# A nanobody against a YtkA-like domain

The surface this nanobody covers is mostly a face of β-strands, where hydrophobic side chains lie among polar and acidic ones, with loops along its edges. It belongs to the target, a YtkA-like domain-containing protein from Alphaproteobacteria. All structures and effects described here come from a prediction model and may differ from real binding.

Target sequence: MELDLSTTRPSSFKKFIVSVNSSLTPIAINKIHSWEIRVKTPDGRPVNDATITIIGGMPMHQHGMPTAPRVTKNLGQGRYLLEGMKFSMTGWWELIVQIDAGSFQDNVTFNLMLR

Starting nanobody: QVQLVESGGGLVQAGGSLRLSCAASGIIVKLNDMAWYRQDPGKQRALVARINSDGRANYDDSVKGRFTISRDNAKNTVHLQMNSLKPEDTAVYYCNATVKYAAGLYWGQGTQVTVSS

Predicted complex (target, then binder):
Amino acid sequence: MELDLSTTRPSSFKKFIVSVNSSLTPIAINKIHSWEIRVKTPDGRPVNDATITIIGGMPMHQHGMPTAPRVTKNLGQGRYLLEGMKFSMTGWWELIVQIDAGSFQDNVTFNLMLR
Amino acid sequence: QVQLVESGGGLVQAGGSLRLSCAASGIIVKLNDMAWYRQDPGKQRALVARINSDGRANYDDSVKGRFTISRDNAKNTVHLQMNSLKPEDTAVYYCNATVKYAAGLYWGQGTQVTVSS
Repeated sequence: MELDLSTTRPSSFKKFIVSVNSSLTPIAINKIHSWEIRVKTPDGRPVNDATITIIGGMPMHQHGMPTAPRVTKNLGQGRYLLEGMKFSMTGWWELIVQIDAGSFQDNVTFNLMLR
Repeated sequence: QVQLVESGGGLVQAGGSLRLSCAASGIIVKLNDMAWYRQDPGKQRALVARINSDGRANYDDSVKGRFTISRDNAKNTVHLQMNSLKPEDTAVYYCNATVKYAAGLYWGQGTQVTVSS
């Protein structure tokens, strides 16, 4: 299976374009850090009223993240600070970002291969 | 301990219908976000339908109007009614549950749906 490792993706129902960016580069195992999530409409306008949930797991190990990351700050211009990111193992992580913005709800999956 | 068990898959002729069921234990279907994903050969699982805890449902455009996600709270079960099936709906279908505040992500074992022309 070939994984899409892009950090900017359209959401599953095409309601949003979502970008993720880690504050920790490269990501170290067992180090708590933050991500920035950017949400735009397909025509490029920022989405400033989103409720965002991220849920991570390892599909091959059926384990979740050791933490429960949450959005702690709305940075404006469609940007959201997500704190509490931590990865316990190397390998493939699947990150499902759930977005609720007004009458639109959508998901996007990001893949992360940690070394 | 969370367990999701899919059933109702099988072989069906194009234009036919199937009803998938996902029996959940260890979580309460009414209180969580539930979804159906499907996996085409060689691809990652893709979201087909989602029902959140307040009962709102959303669908991929390719299935909208043909598929309906629903839940039976008394039986703690989620369903996917699949009508007007097409060969391109052929896939392994997975039940999914997300438990937001416990960082829980759960998958069933999958059920094969095969739509013949």

Residues are numbered sequentially along each chain, without an antibody numbering scheme. Each variant makes one swap in the binder and is compared with the baseline, the best design up to that point.

## The CDR loops across the strand face

What does G104F, in CDR3, do? Predicted affinity falls sharply. The binder's G104 only grazes the target's I55, and with phenylalanine the model finds no reliable binding arrangement. Glycine takes little room and permits unusual backbone angles, so the loop may need either property.

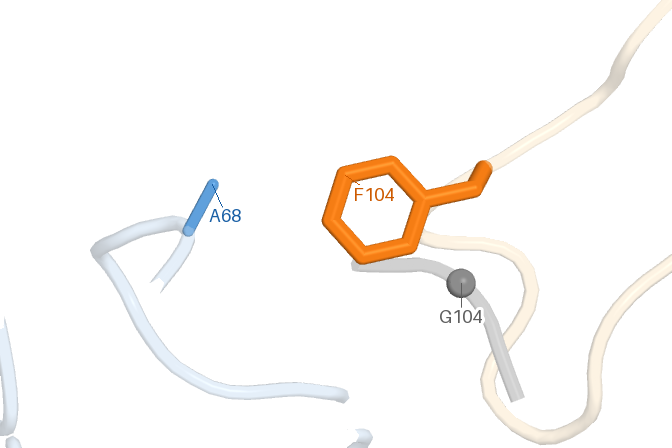
G104F near the target's A68, with the old side chain in gray, the new one in orange and target residues in blue. Each close-up shows one of several predicted models, with close polar atoms joined by dashes; the text goes by what most predictions agree on, which may be fewer bonds.

How does R56I, in CDR2, fare? It is expected to be a weaker binder. R56 rests against the target's Q105, whereas the isoleucine variant cannot be placed with confidence. A short, branched hydrocarbon is probably a poor substitute for a long, flexible, charged side chain on this polar patch.

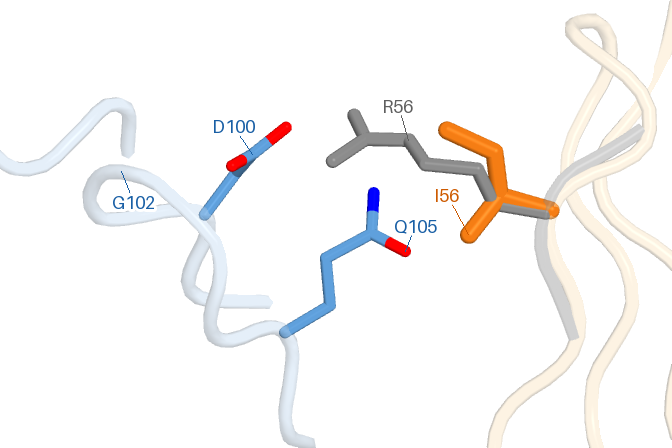
R56I laid onto the baseline's pose, with the target's D100, G102 and Q105.

What follows from D33S, in CDR1? Predicted affinity decreases. D33 makes only glancing contact with the target's Q98, yet with serine the position of the binder becomes uncertain. So faint a contact does little to explain the loss.

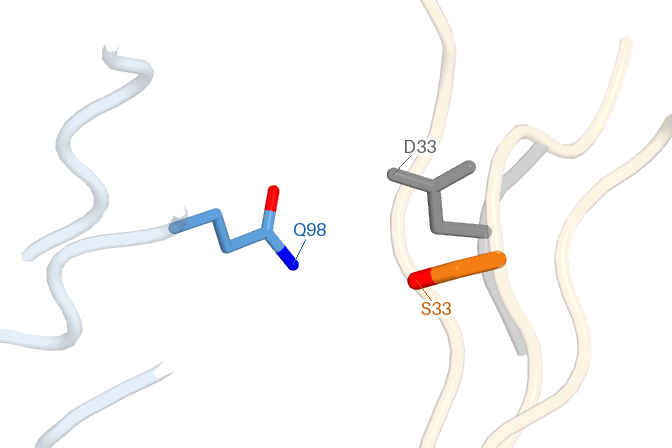
D33S beside the target's Q98.

What is the effect of L105H, in CDR3? Predicted affinity falls. The binder's L105 lies against I55 and I96, hydrophobic residues on the target's strands, and the histidine variant has no dependable pose. Its polar ring may give up that hydrophobic contact without reaching a partner to compensate.

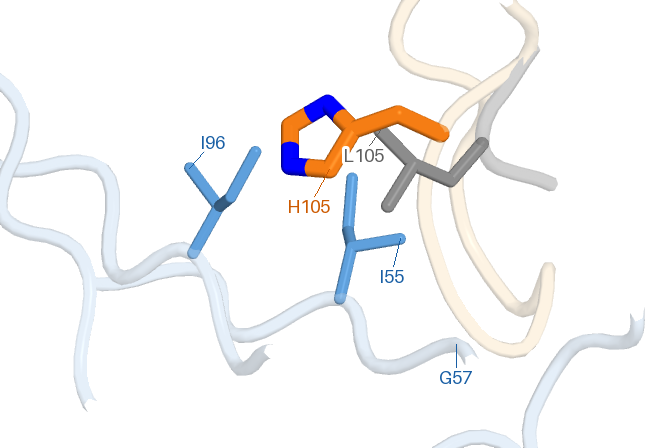
L105H laid onto the baseline's pose, with the target's I55, G57 and I96.

What about N58L, in CDR2? This variant is expected to be a much weaker binder. N58 sits against F13, in a target loop, and with leucine no convincing complex emerges. Leucine might seem a natural neighbour for an aromatic ring, but the result suggests that polarity or shape matters more here than hydrophobicity.

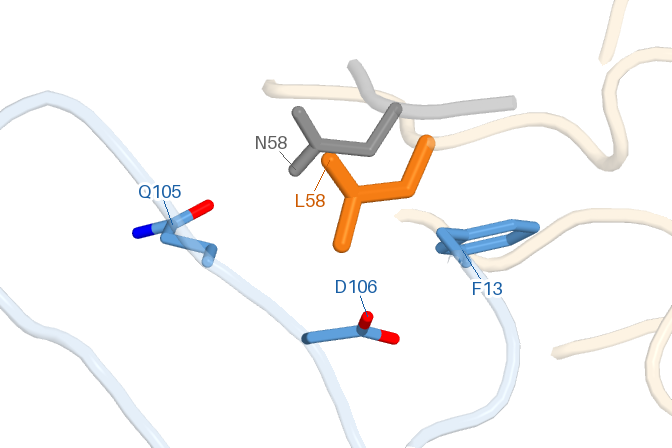
N58L with the target's F13, Q105 and D106.

How does L105Y compare with the baseline? Predicted affinity rises sharply. Where leucine touches the target's I55 and I96, tyrosine keeps I55, leaves I96 and spreads over G56, G57, M58, H63 and G64. It also forms a hydrogen bond to the target's E94. Glycines leave the strand backbone exposed, which plausibly suits a broad, flat ring, and tyrosine can carry a hydroxyl farther than histidine reaches.

Elsewhere, the binder's D33 now packs and hydrogen-bonds with the target's Q98, though it also comes near the like-charged D100. The binder's K100 loses contact with the target's T53. L105Y is carried forward in the new baseline.

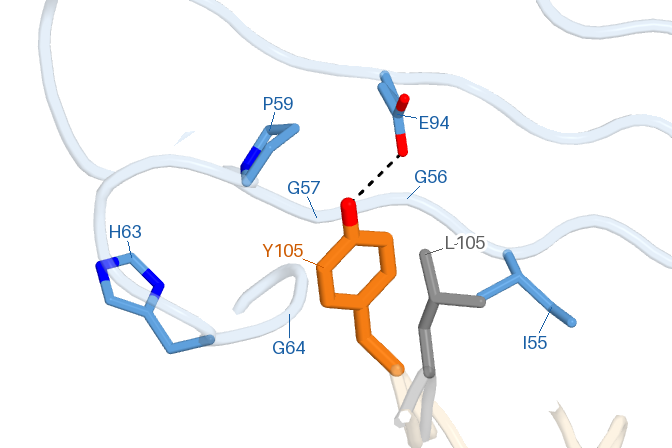
L105Y with the target's I55, G56, G57, P59, H63, G64 and E94.

With that baseline, what does T98A in CDR3 do? Predicted affinity decreases steeply. The binder's T98 nestles against the target's T53, I55 and Q98 and hydrogen-bonds to Q98, while the alanine variant gives no trustworthy pose. Threonine offers both a methyl group and a hydroxyl to this mixed patch. Alanine removes both, so their contributions cannot be separated.

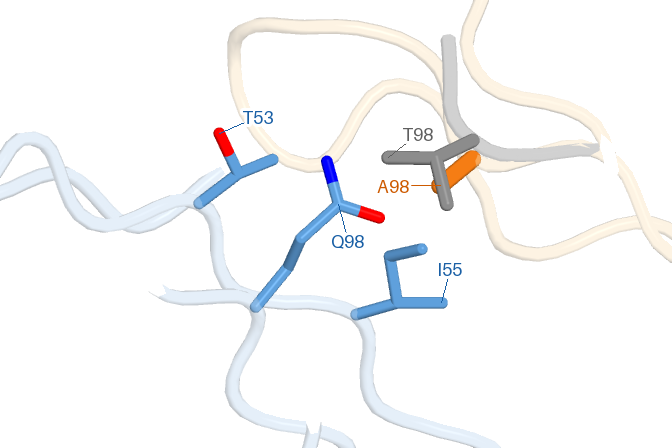
T98A laid onto the baseline's pose, with the target's T53, I55 and Q98.

What happens when G104F is made next to Y105? Predicted affinity again falls a long way. As before, glycine just brushes the target's I55, and phenylalanine leaves the binding arrangement unresolved. The same result with two different neighbours points to a need for space or backbone freedom at position 104 itself.

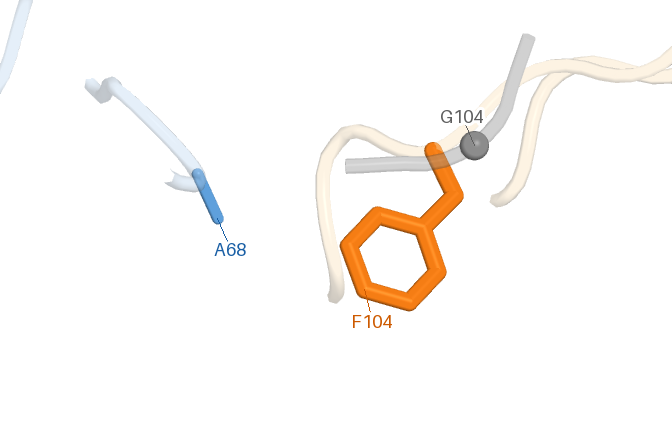
G104F laid onto the pose of the Y105 baseline, with the target's A68.

## CDR2 and the surface around the target's Q105

How does N58S fare? It is expected to be a stronger binder. In the current baseline, N58 touches the target's F13 and Q105 and hydrogen-bonds to Q105, and serine does the same. The contacts therefore do not explain the gain, although a smaller polar side chain may make them with less crowding. N58S joins L105Y in the baseline.

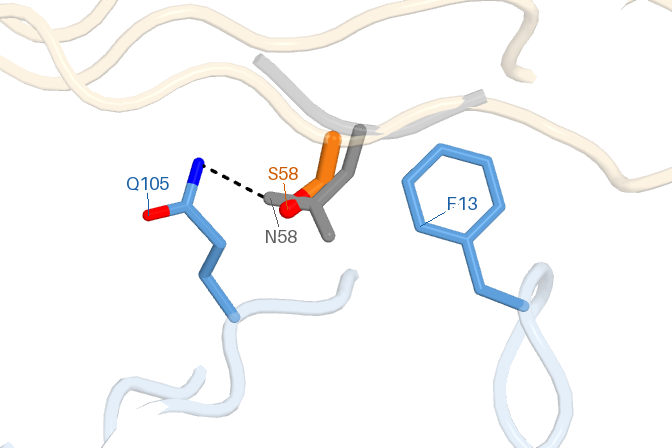
N58S with the target's F13 and Q105.

What does N52Q do? Predicted affinity falls markedly. Both amides pack against the target's Q105 and hydrogen-bond to it, and the binder's R50 even gains a hydrogen bond to that residue. Nothing in these contacts accounts for the drop. One possibility is that glutamine's extra length strains a site that asparagine already fits.

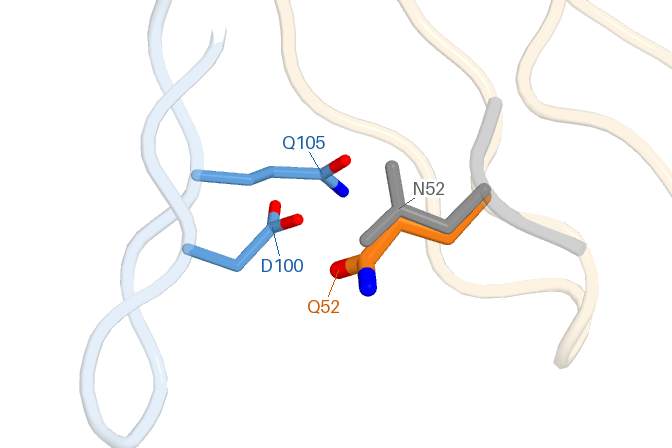
N52Q with the target's D100 and Q105.

What comes of S58D? This is expected to be a far weaker binder. Aspartate stays against the target's F13 and gains a salt bridge with K15, but gives up serine's packing and hydrogen bond with Q105. The binder's R50 picks up contact with F13 while losing its hydrogen bond to the backbone of the target's I99. The binder's Y37 also loses its hydrogen bond to the target's N107. The salt bridge and a departure of the binder's D33 from the target's D100 apparently cannot offset these losses.

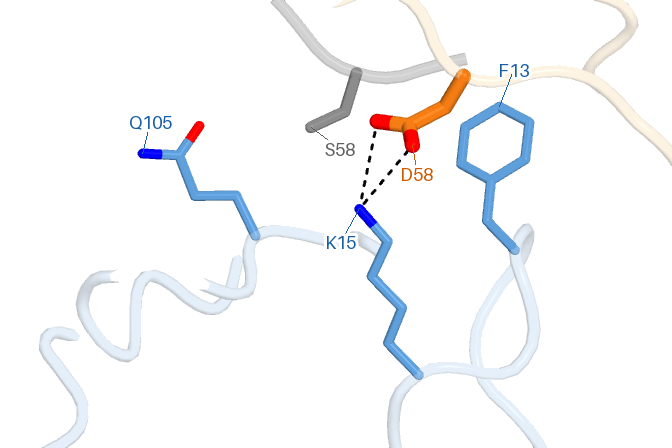
S58D with the target's F13, K15 and Q105.

And S58Q? Predicted affinity decreases greatly. Glutamine still touches the target's F13 and Q105, but its hydrogen bond goes to the backbone of Q105. The binder's D33 and R50 both stop packing against the target's Q98, suggesting that the longer side chain nudges the surfaces out of register. Taken together, the swaps at position 58 point to a small, neutral, polar residue.

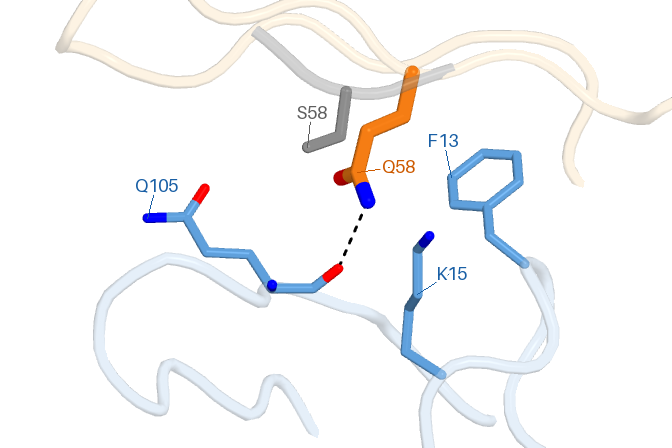
S58Q with the target's F13, K15 and Q105.

What is the result of A57E, one position along? Predicted affinity falls steeply. A57 only skims the target's Q105, and glutamate makes no lasting contact with the target. Meanwhile, the binder's D33 stops packing against the target's Q98, and R50 loses both its packing with Q105 and its hydrogen bond to the I99 backbone. The added bulk or charge may disturb how CDR2 sits, so even a residue with little direct contact can matter.

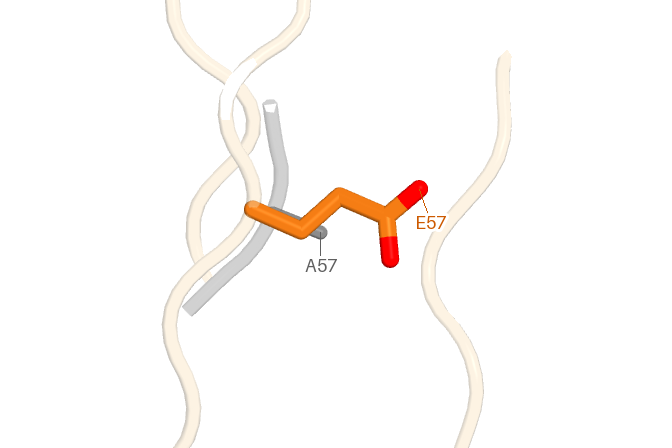
A57E with the old binder laid onto the new pose and no target residue close enough to be drawn.

How does R50Q compare? It is expected to be a weaker binder. R50 packs against the target's Q98 and Q105, forms a salt bridge with D100, and hydrogen-bonds to N107 and the backbones of I99 and D106. Glutamine, shorter and uncharged, manages only faint contact with Q98, Q105 and N107. The binder's R56 takes up a salt bridge with D100, while D33 moves away from D100 and stops packing against Q98. The replacement bridge seems insufficient to make up for arginine's network.

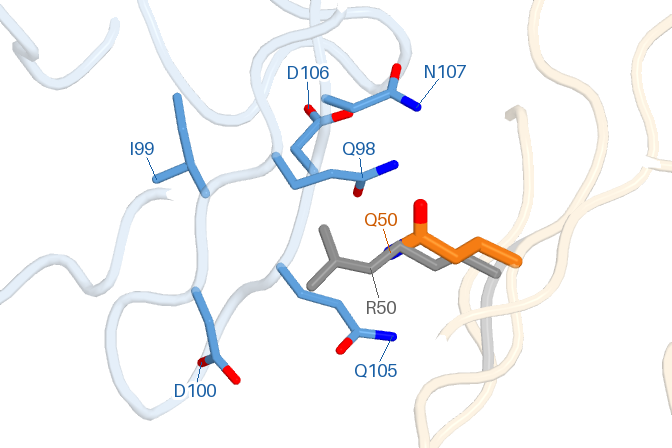
R50Q with the target's Q98, I99, D100, Q105, D106 and N107.

What does N52D change? Predicted affinity decreases. Asparagine packs and hydrogen-bonds with the target's Q105, which aspartate hardly reaches. The two are nearly the same size, so the likely cause is the loss of a hydrogen-bond donor or the added negative charge near the target's D100. Alongside N52Q, this suggests that both length and chemistry count here.

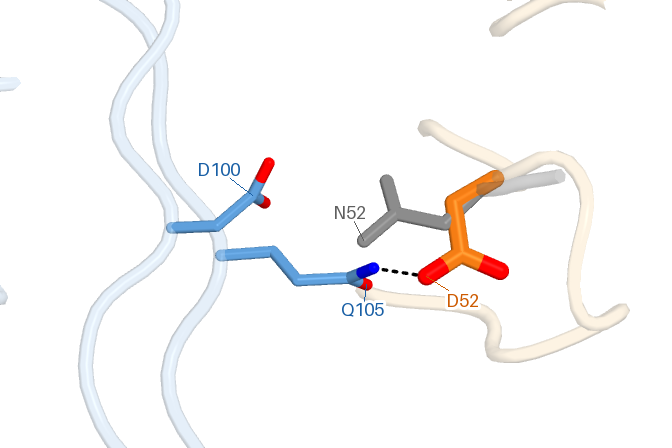
N52D with the target's D100 and Q105.

How does R50P fare? Predicted affinity falls drastically. The salt bridge, hydrogen bonds and packing of R50 all disappear, and proline finds no consistent partner on the target. The binder's N52 also loses its hydrogen bond to the target's Q105, and D33 withdraws from Q98 and D100. Proline lacks even glutamine's polar group and may distort the backbone at the base of CDR2, which could explain the larger loss.

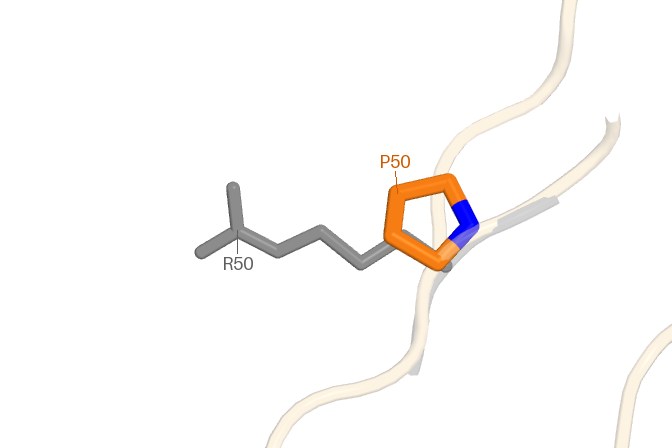
R50P with the old binder laid onto the new pose and no target residue close enough to be drawn.

## The interface as a whole

The best design combines L105Y and N58S. Its interface is modelled with confidence, and it is expected to be a much stronger binder than the starting nanobody.

Its sequence is: QVQLVESGGGLVQAGGSLRLSCAASGIIVKLNDMAWYRQDPGKQRALVARINSDGRASYDDSVKGRFTISRDNAKNTVHLQMNSLKPEDTAVYYCNATVKYAAGYYWGQGTQVTVSS

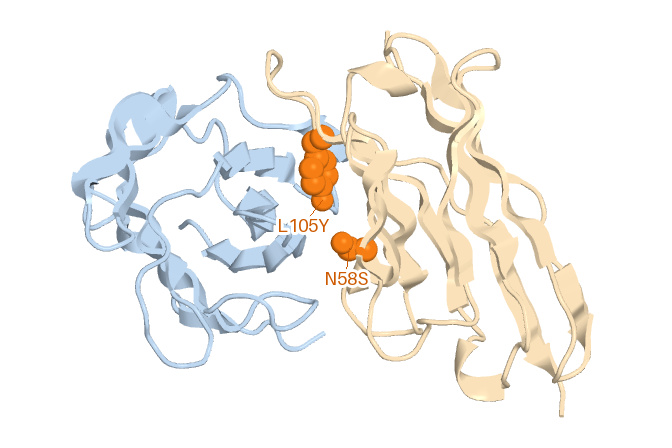
The whole complex, with the target in pale blue, the binder in pale orange and the side chains changed by L105Y and N58S as orange spheres.

In CDR3, the predictions favor tyrosine at position 105, covering the target's glycine-rich strand surface beside I55 and hydrogen-bonding to E94. They also favor glycine at 104 and threonine at 98, where the binder meets the target's T53, I55 and Q98.

Around the target's Q98, D100 and Q105, they favor polar side chains of the appropriate length. The binder's R50 supplies reach and positive charge, N52 a short neutral amide, and S58 a small hydroxyl beside the target's F13. D33, R56 and A57 each do better than the one alternative tried. The framework adds Q44 and R45 near the target's E94, L47 against F13 and W107 against I96, though no swap tests these.

The predictions argue against histidine at binder position 105, a bulky ring at 104, alanine at 98 and the loss of arginine at 50. In CDR2, they disfavor hydrophobic replacements at 56 or 58, longer amides at 52 or 58, and acidic side chains at 52, 57 or 58, even when one gains a salt bridge.